The target is a plasmid stabilization protein from Geobacteraceae.

Target sequence: MNIRFLEPAQNELDDAFDWYEMEQSGLGHRFLAEIQSALKRITVFPDSCSVIAPGLRRCMTRKFPYILVYGVERDTVIVVAVAHMHRRPRYWQGR

Starting nanobody, numbered sequentially along the chain: QVQLQESGGGLVQAGGSLRLSCAASGTTISDKSMGWYRQAPGKQREWVAGISSSGRTYYADFVKGRFTISRDNAKNTVFLQMNSLKPEDTAVYYCNRRLLLLVNYDAPWGKGTQVTVSS

Predicted structure:
Amino acid sequence: MNIRFLEPAQNELDDAFDWYEMEQSGLGHRFLAEIQSALKRITVFPDSCSVIAPGLRRCMTRKFPYILVYGVERDTVIVVAVAHMHRRPRYWQGR
Amino acid sequence: QVQLQESGGGLVQAGGSLRLSCAASGTTISDKSMGWYRQAPGKQREWVAGISSSGRTYYADFVKGRFTISRDNAKNTVFLQMNSLKPEDTAVYYCNRRLLLLVNYDAPWGKGTQVTVSS
């Protein structure tokens, strides 16, 4: 399966990485490894994560307080948000 | 339609300098993380440098203080100042969004700009 980030989700990934690197050199790369692991699970088992709205699912990272909000269109996983767990629920609606 | 146009490459002697430019159109780069990449013949494309939307800069270990990434948001342009060039720096150089993960639907790559460093 292919992976595509919506532009706001790509910005959120970039901002989270920069935040963790500012906290500690190398921590952003550990965050990326968790995101990559989650994306790999999604591409192998796209229906395994919790449904949160019609056509949308969420996948939790284990070691970081972040979720991936995604949908599947044809053969593509579309990442709608890279969301900190403390963000307002469904703030990504309208994307 | 997003387009990225790299320029400023050329042939230079070892120890020399070049300044690469990346002009963006069809998008605004001021709120985006941008990066420089390079690809030598027979090798995979590799990340060289990155700049966040807030202006934080990041460099691959092999840069070792020789390169400087910068941006001019008014010109919608990213730069790579390359000093103390080595023959190992010979590659086609590309700019793009800072691509922290491998994704299949990135913005299209430009043609790149050739940098050739003679010994």

All structures and effects on binding here come from computational prediction, not measurement.

## Mutant 1

R97Y + Y105I is predicted to diminish binding. In CDR3, R97 forms salt bridges with target E7 and D14 and a hydrogen bond to N11, whereas tyrosine only grazes E7. I105 adds just faint contacts. Losing a positive charge between two acids is the likely cost.

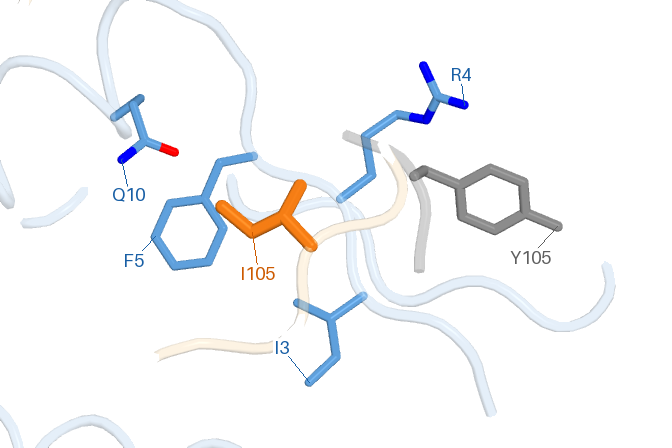
Y105I near target I3, R4, F5 and Q10, with the old binder laid onto the new pose (old side chain gray, new orange, target blue). These views use one predicted model apiece and draw its polar contacts as dashes; the text goes by what most predictions agree on, which may be fewer bonds.

## Mutant 2

With R56L + Y58T + L99P + N104D, predicted affinity falls sharply, and no reliable pose emerges. In the starting design, CDR2 residue R56 rests on target M22, while Y58 covers F17, D18 and E21. Shorter side chains may leave this helix surface exposed, and proline may distort CDR3.

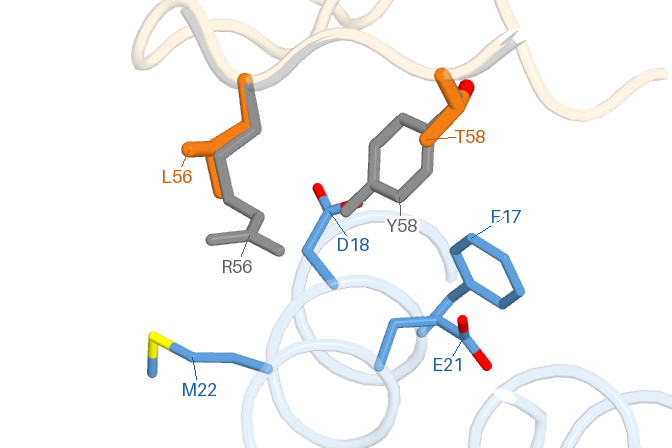
Y58T and R56L, laid onto the earlier pose, beside target F17, D18, E21 and M22.

## Mutant 3

Y58D + R98K comes out far behind in the prediction, without a dependable pose. Both original residues engage target F17 and D18. Aspartate would bring negative charge near D18, and lysine lacks arginine's broad, flat guanidinium group, so either could be responsible.

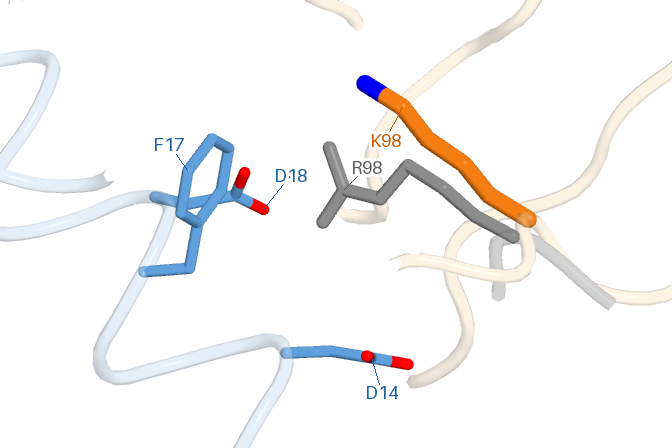
R98K with target D14, F17 and D18.

## Mutant 4

R97Y + L99V is predicted to diminish binding greatly, leaving the placement uncertain. R97 again gives up its salt bridges to target E7 and D14. L99 only brushes target Q10, so its contacts do not explain why this pair fares worse than mutant 1.

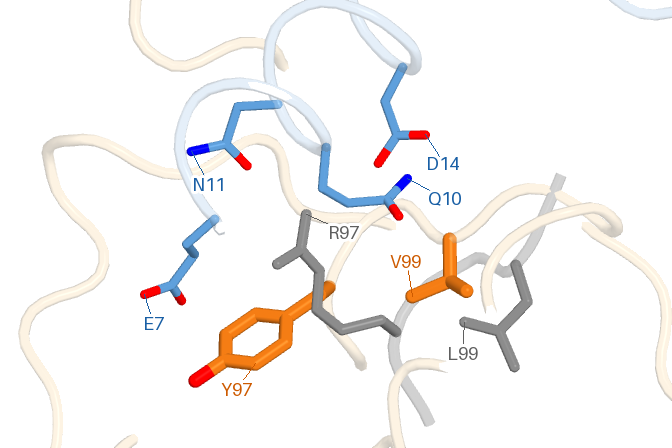
R97Y and L99V with target E7, Q10, N11 and D14.

## Mutant 5

Predicted affinity rises sharply with S52G + L102E, which becomes the running best. L102 has no stable contact, but E102 lies against target Q36 and makes a backbone hydrogen bond to it. Binder D106 also gains a backbone hydrogen bond with target I3. Position 52 remains at the fringe of target D18. Better seating of CDR3 may help, though neither substitution is tested alone.

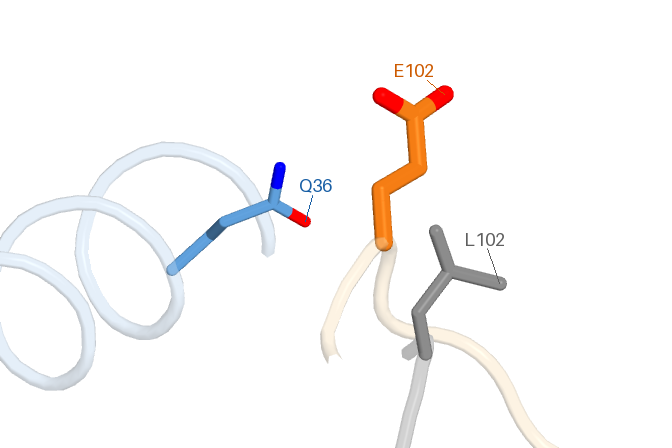
L102E with target Q36.

## Mutant 6

S33A + R56Y + Y58H + N104D is predicted to boost binding and takes over as the running best. Where R56 now only skims target E21 and M22, Y56 lies across D18, E21 and M22, plausibly because a broad ring suits this helix face. H58 keeps contact with target F17 but drops the hydrogen bond to D18, and A33 still meets D14.

Binder R98 gains bonds to target D14. These gains may outweigh the loss of backbone hydrogen bonds at binder positions 102 and 104, and of R97's salt bridge to target E7.

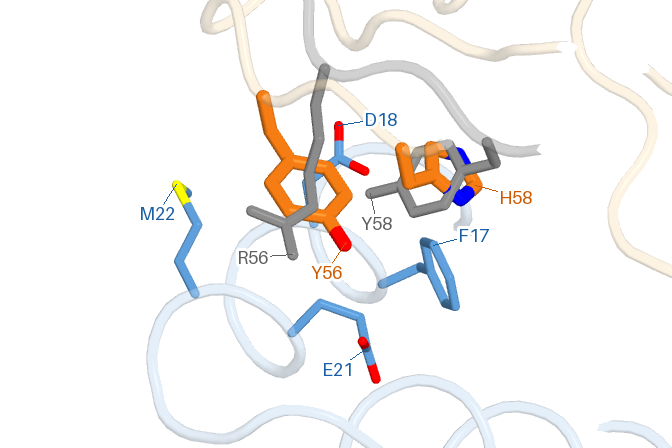
R56Y and Y58H with target F17, D18, E21 and M22.

## Mutant 7

G52N + R97H + R98N + L101I falls far behind the running best in the prediction and yields no trustworthy pose. It removes both CDR3 arginines, which pair with target D14 and, for R98, D18. Their shorter, largely neutral replacements probably cannot compensate. L101, which sits against target F5, L13 and Q36, also changes shape.

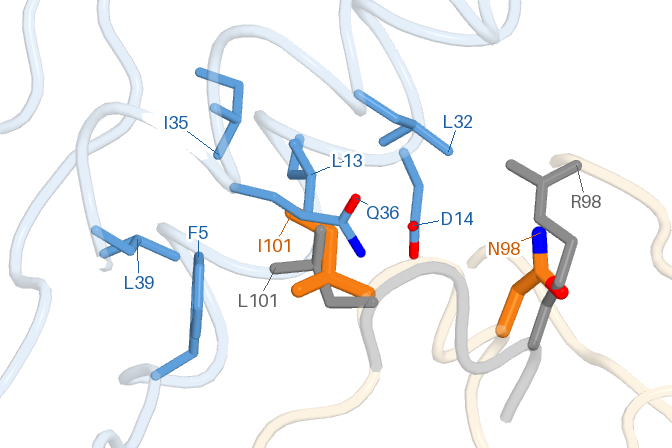
L101I and R98N with target residues including F5, L13, D14 and Q36.

## Mutant 8

For S54N + Y56T, predicted affinity falls. Position 54 stays marginal to target D18 and M22. T56 only grazes M22, giving up the tyrosine's coverage of D18 and E21, which suggests that this position benefits from a large ring.

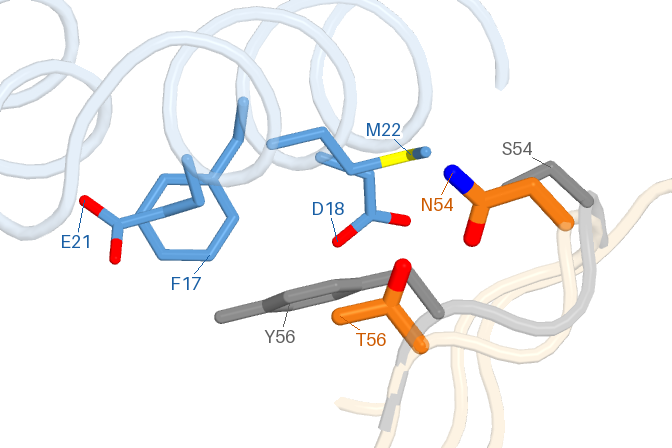
Y56T and S54N with target F17, D18, E21 and M22.

## Mutant 9

D31N + A33S + R98S + L99A is predicted to diminish binding severely, and the pose is unresolved. Serine cannot replace R98's salt bridges to target D14 and D18 or its contact with F17. That is the likeliest cause, although the CDR1 substitutions also alter residues touching target N11 and D14.

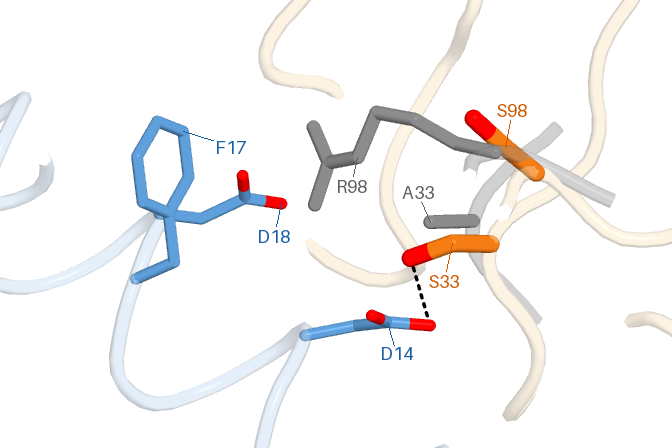
R98S and A33S with target D14, F17 and D18.

## Mutant 10

S53H + Y56H comes out far behind in the prediction. H53 preserves serine's hydrogen bond to target D15, while the smaller ring of H56 keeps D18 and M22 but misses E21. These modest contact changes do not fully explain so large a drop.

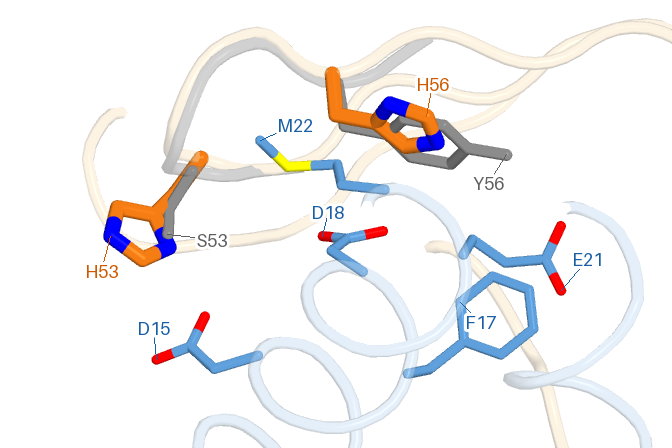
Y56H and S53H with target D15, F17, D18, E21 and M22.

## Mutant 11

Predicted affinity falls steeply with G52Y + S53H + R97E, and no credible pose is found. R97E reverses the charge facing target D14, probably turning attraction into repulsion. Tyrosine may also crowd the space that G52 leaves beside target D18.

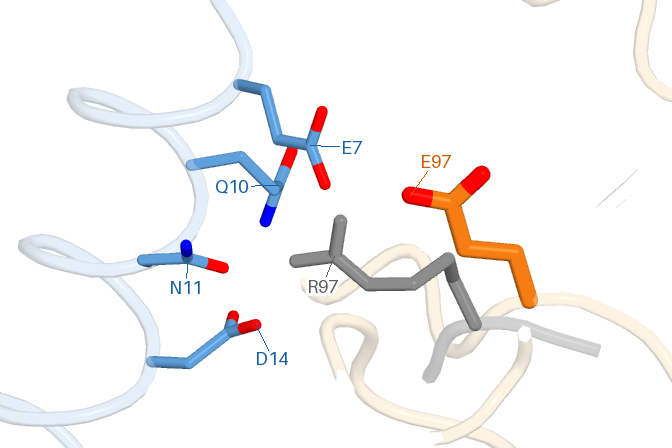
R97E with target E7, Q10, N11 and D14.

## Mutant 12

D31N + G52N is predicted to diminish binding greatly. N31 still hydrogen-bonds to target N11, now through backbone, and N52 adds hydrogen bonds to D15 and D18. However, binder Y56 loses target E21, H58 loses F17 and R97 loses Q10. The new side chain at 52 may displace its neighbours, costing more than its bonds return.

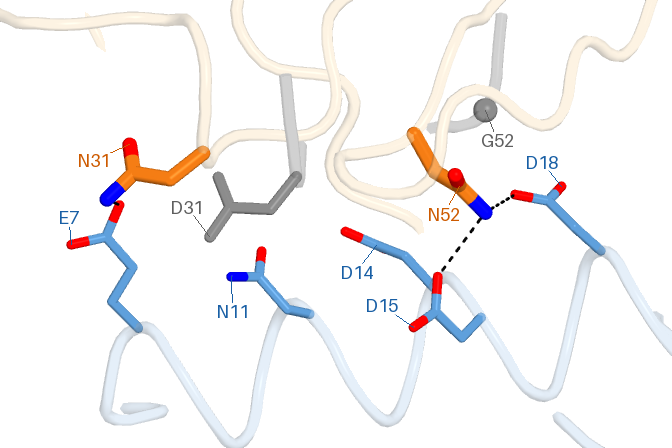
G52N and D31N with target E7, N11, D14, D15 and D18.

## Mutant 13

Although chemically conservative, R98K + L101I lands far behind in the prediction. K98 retains the salt bridge to target D18 but loses D14 and F17. I101 keeps target L13 and Q36 and exchanges F5 for L32. Arginine's ability to span two acids and leucine's reach toward F5 may both matter.

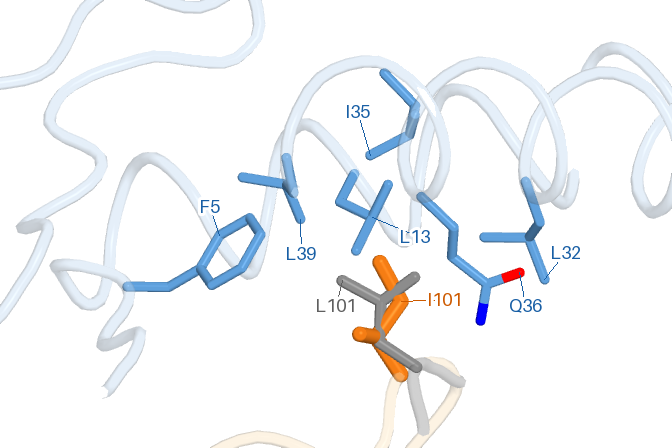
L101I with target F5, L13, L32, I35, Q36 and L39.

## Mutant 14

With G52E + S53T, predicted affinity falls. Neither new residue holds a contact, and S53's hydrogen bond to target D15 disappears. CDR1 loses target E7 and D14, while CDR3 gains contacts with F5 and L13. The acidic helix may repel glutamate and shift the binder.

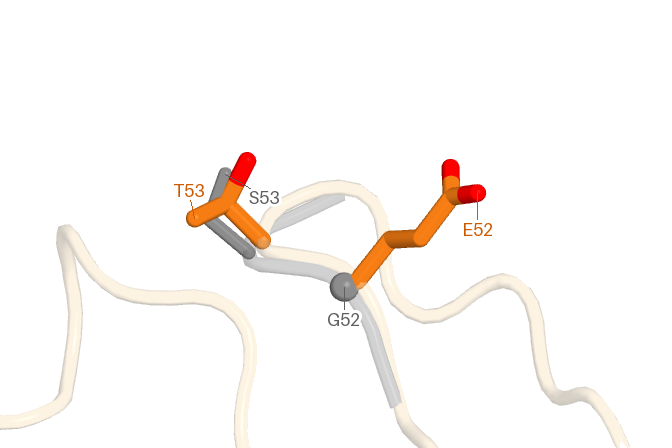
S53T and G52E, with the old binder laid onto the new pose and no target residue close enough to draw.

## Mutant 15

L100Q + Y105D is predicted to diminish binding markedly. L100 nestles against target D14, F17 and L32, whereas Q100 makes no lasting contact. Position 105 loses only a faint touch on target Q10. A polar amide probably suits the hydrophobic F17 and L32 surface poorly.

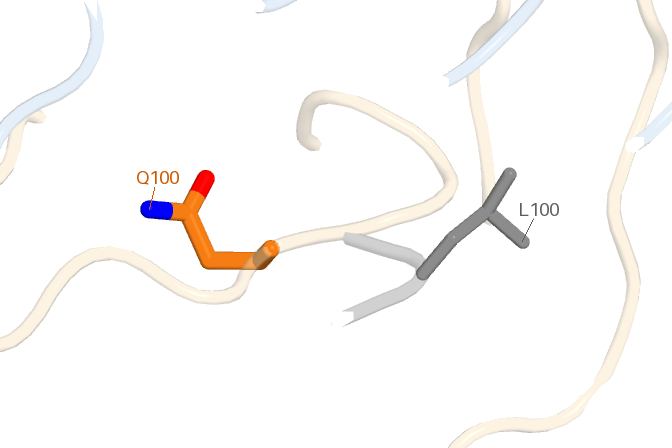
L100Q, with the old binder laid onto the new pose and no target residue within drawing range.

## Mutant 16

S53R + S54A + A107D comes out ahead in the prediction and becomes the running best. R53 replaces a hydrogen bond to target D15 with a salt bridge and also lies against N11. Neither A54 nor D107 holds a contact. Binder R97 regains target E7 while losing Q10 and N11. The added charge pair is a plausible source of the gain, though it is not isolated.

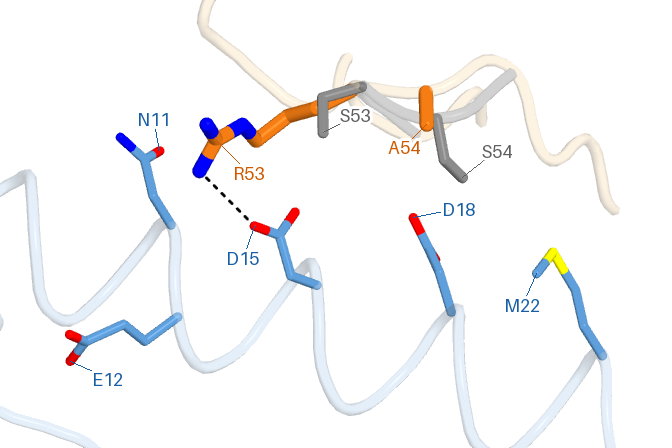
S53R and S54A with target N11, E12, D15, D18 and M22.

## Mutant 17

Predicted affinity drops heavily with D31N + A54T + H58I + L99P. I58 loses the histidine's contact with target F17, while N31 and T54 make only glancing contacts. P99, like leucine, stays clear of the target but may strain CDR3: binder L101 loses target L32, and D104 loses N2 and its backbone hydrogen bond with I3.

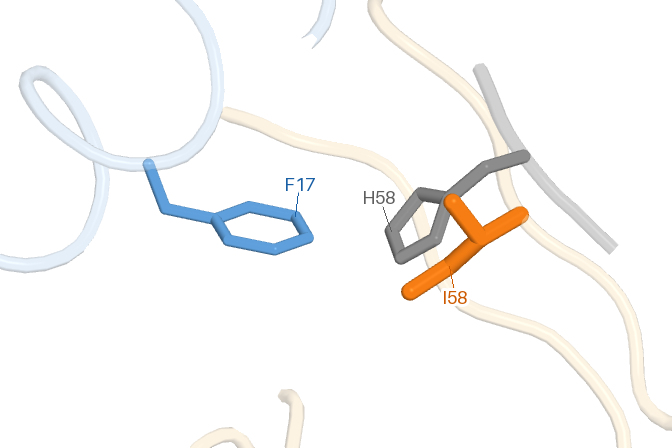
H58I with target F17.

## What the target wants

The best design is mutant 16, far ahead of the start in the prediction and with a confidently modelled interface. It carries S33A + S52G + S53R + S54A + R56Y + Y58H + L102E + N104D + A107D.

Final sequence: QVQLQESGGGLVQAGGSLRLSCAASGTTISDKAMGWYRQAPGKQREWVAGIGRAGYTHYADFVKGRFTISRDNAKNTVFLQMNSLKPEDTAVYYCNRRLLLEVDYDDPWGKGTQVTVSS

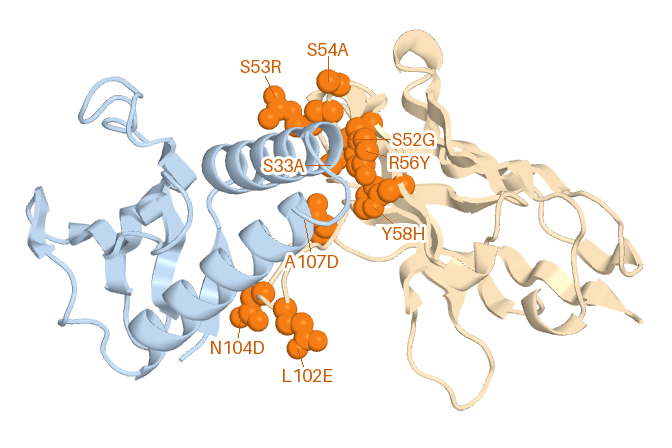
The final complex, with the target pale blue, the binder pale orange and side chains that differ from the start as orange spheres.

The predictions favor arginines facing the target's acidic helix: binder R97 at E7, R98 at D14 and D18, and R53 at D15. They also favor rings in CDR2, with tyrosine at 56 across target D18, E21 and M22, and histidine or tyrosine at 58 against F17.

The target's hydrophobic surface is best served in these models by binder L100 on F17 and L32, L101 on F5, L13 and L32, and V103 on I3 and F5. At the target's strand, binder D104 makes a backbone hydrogen bond with I3, and D106 forms a salt bridge with R4.

The predictions argue against replacing R97 or R98, even with lysine at 98, and against enlarging G52, shrinking Y56, removing the ring at 58, making L100 polar, or putting proline at 99 or isoleucine at 101. Every mutant combines substitutions, so these preferences for individual positions remain inferences.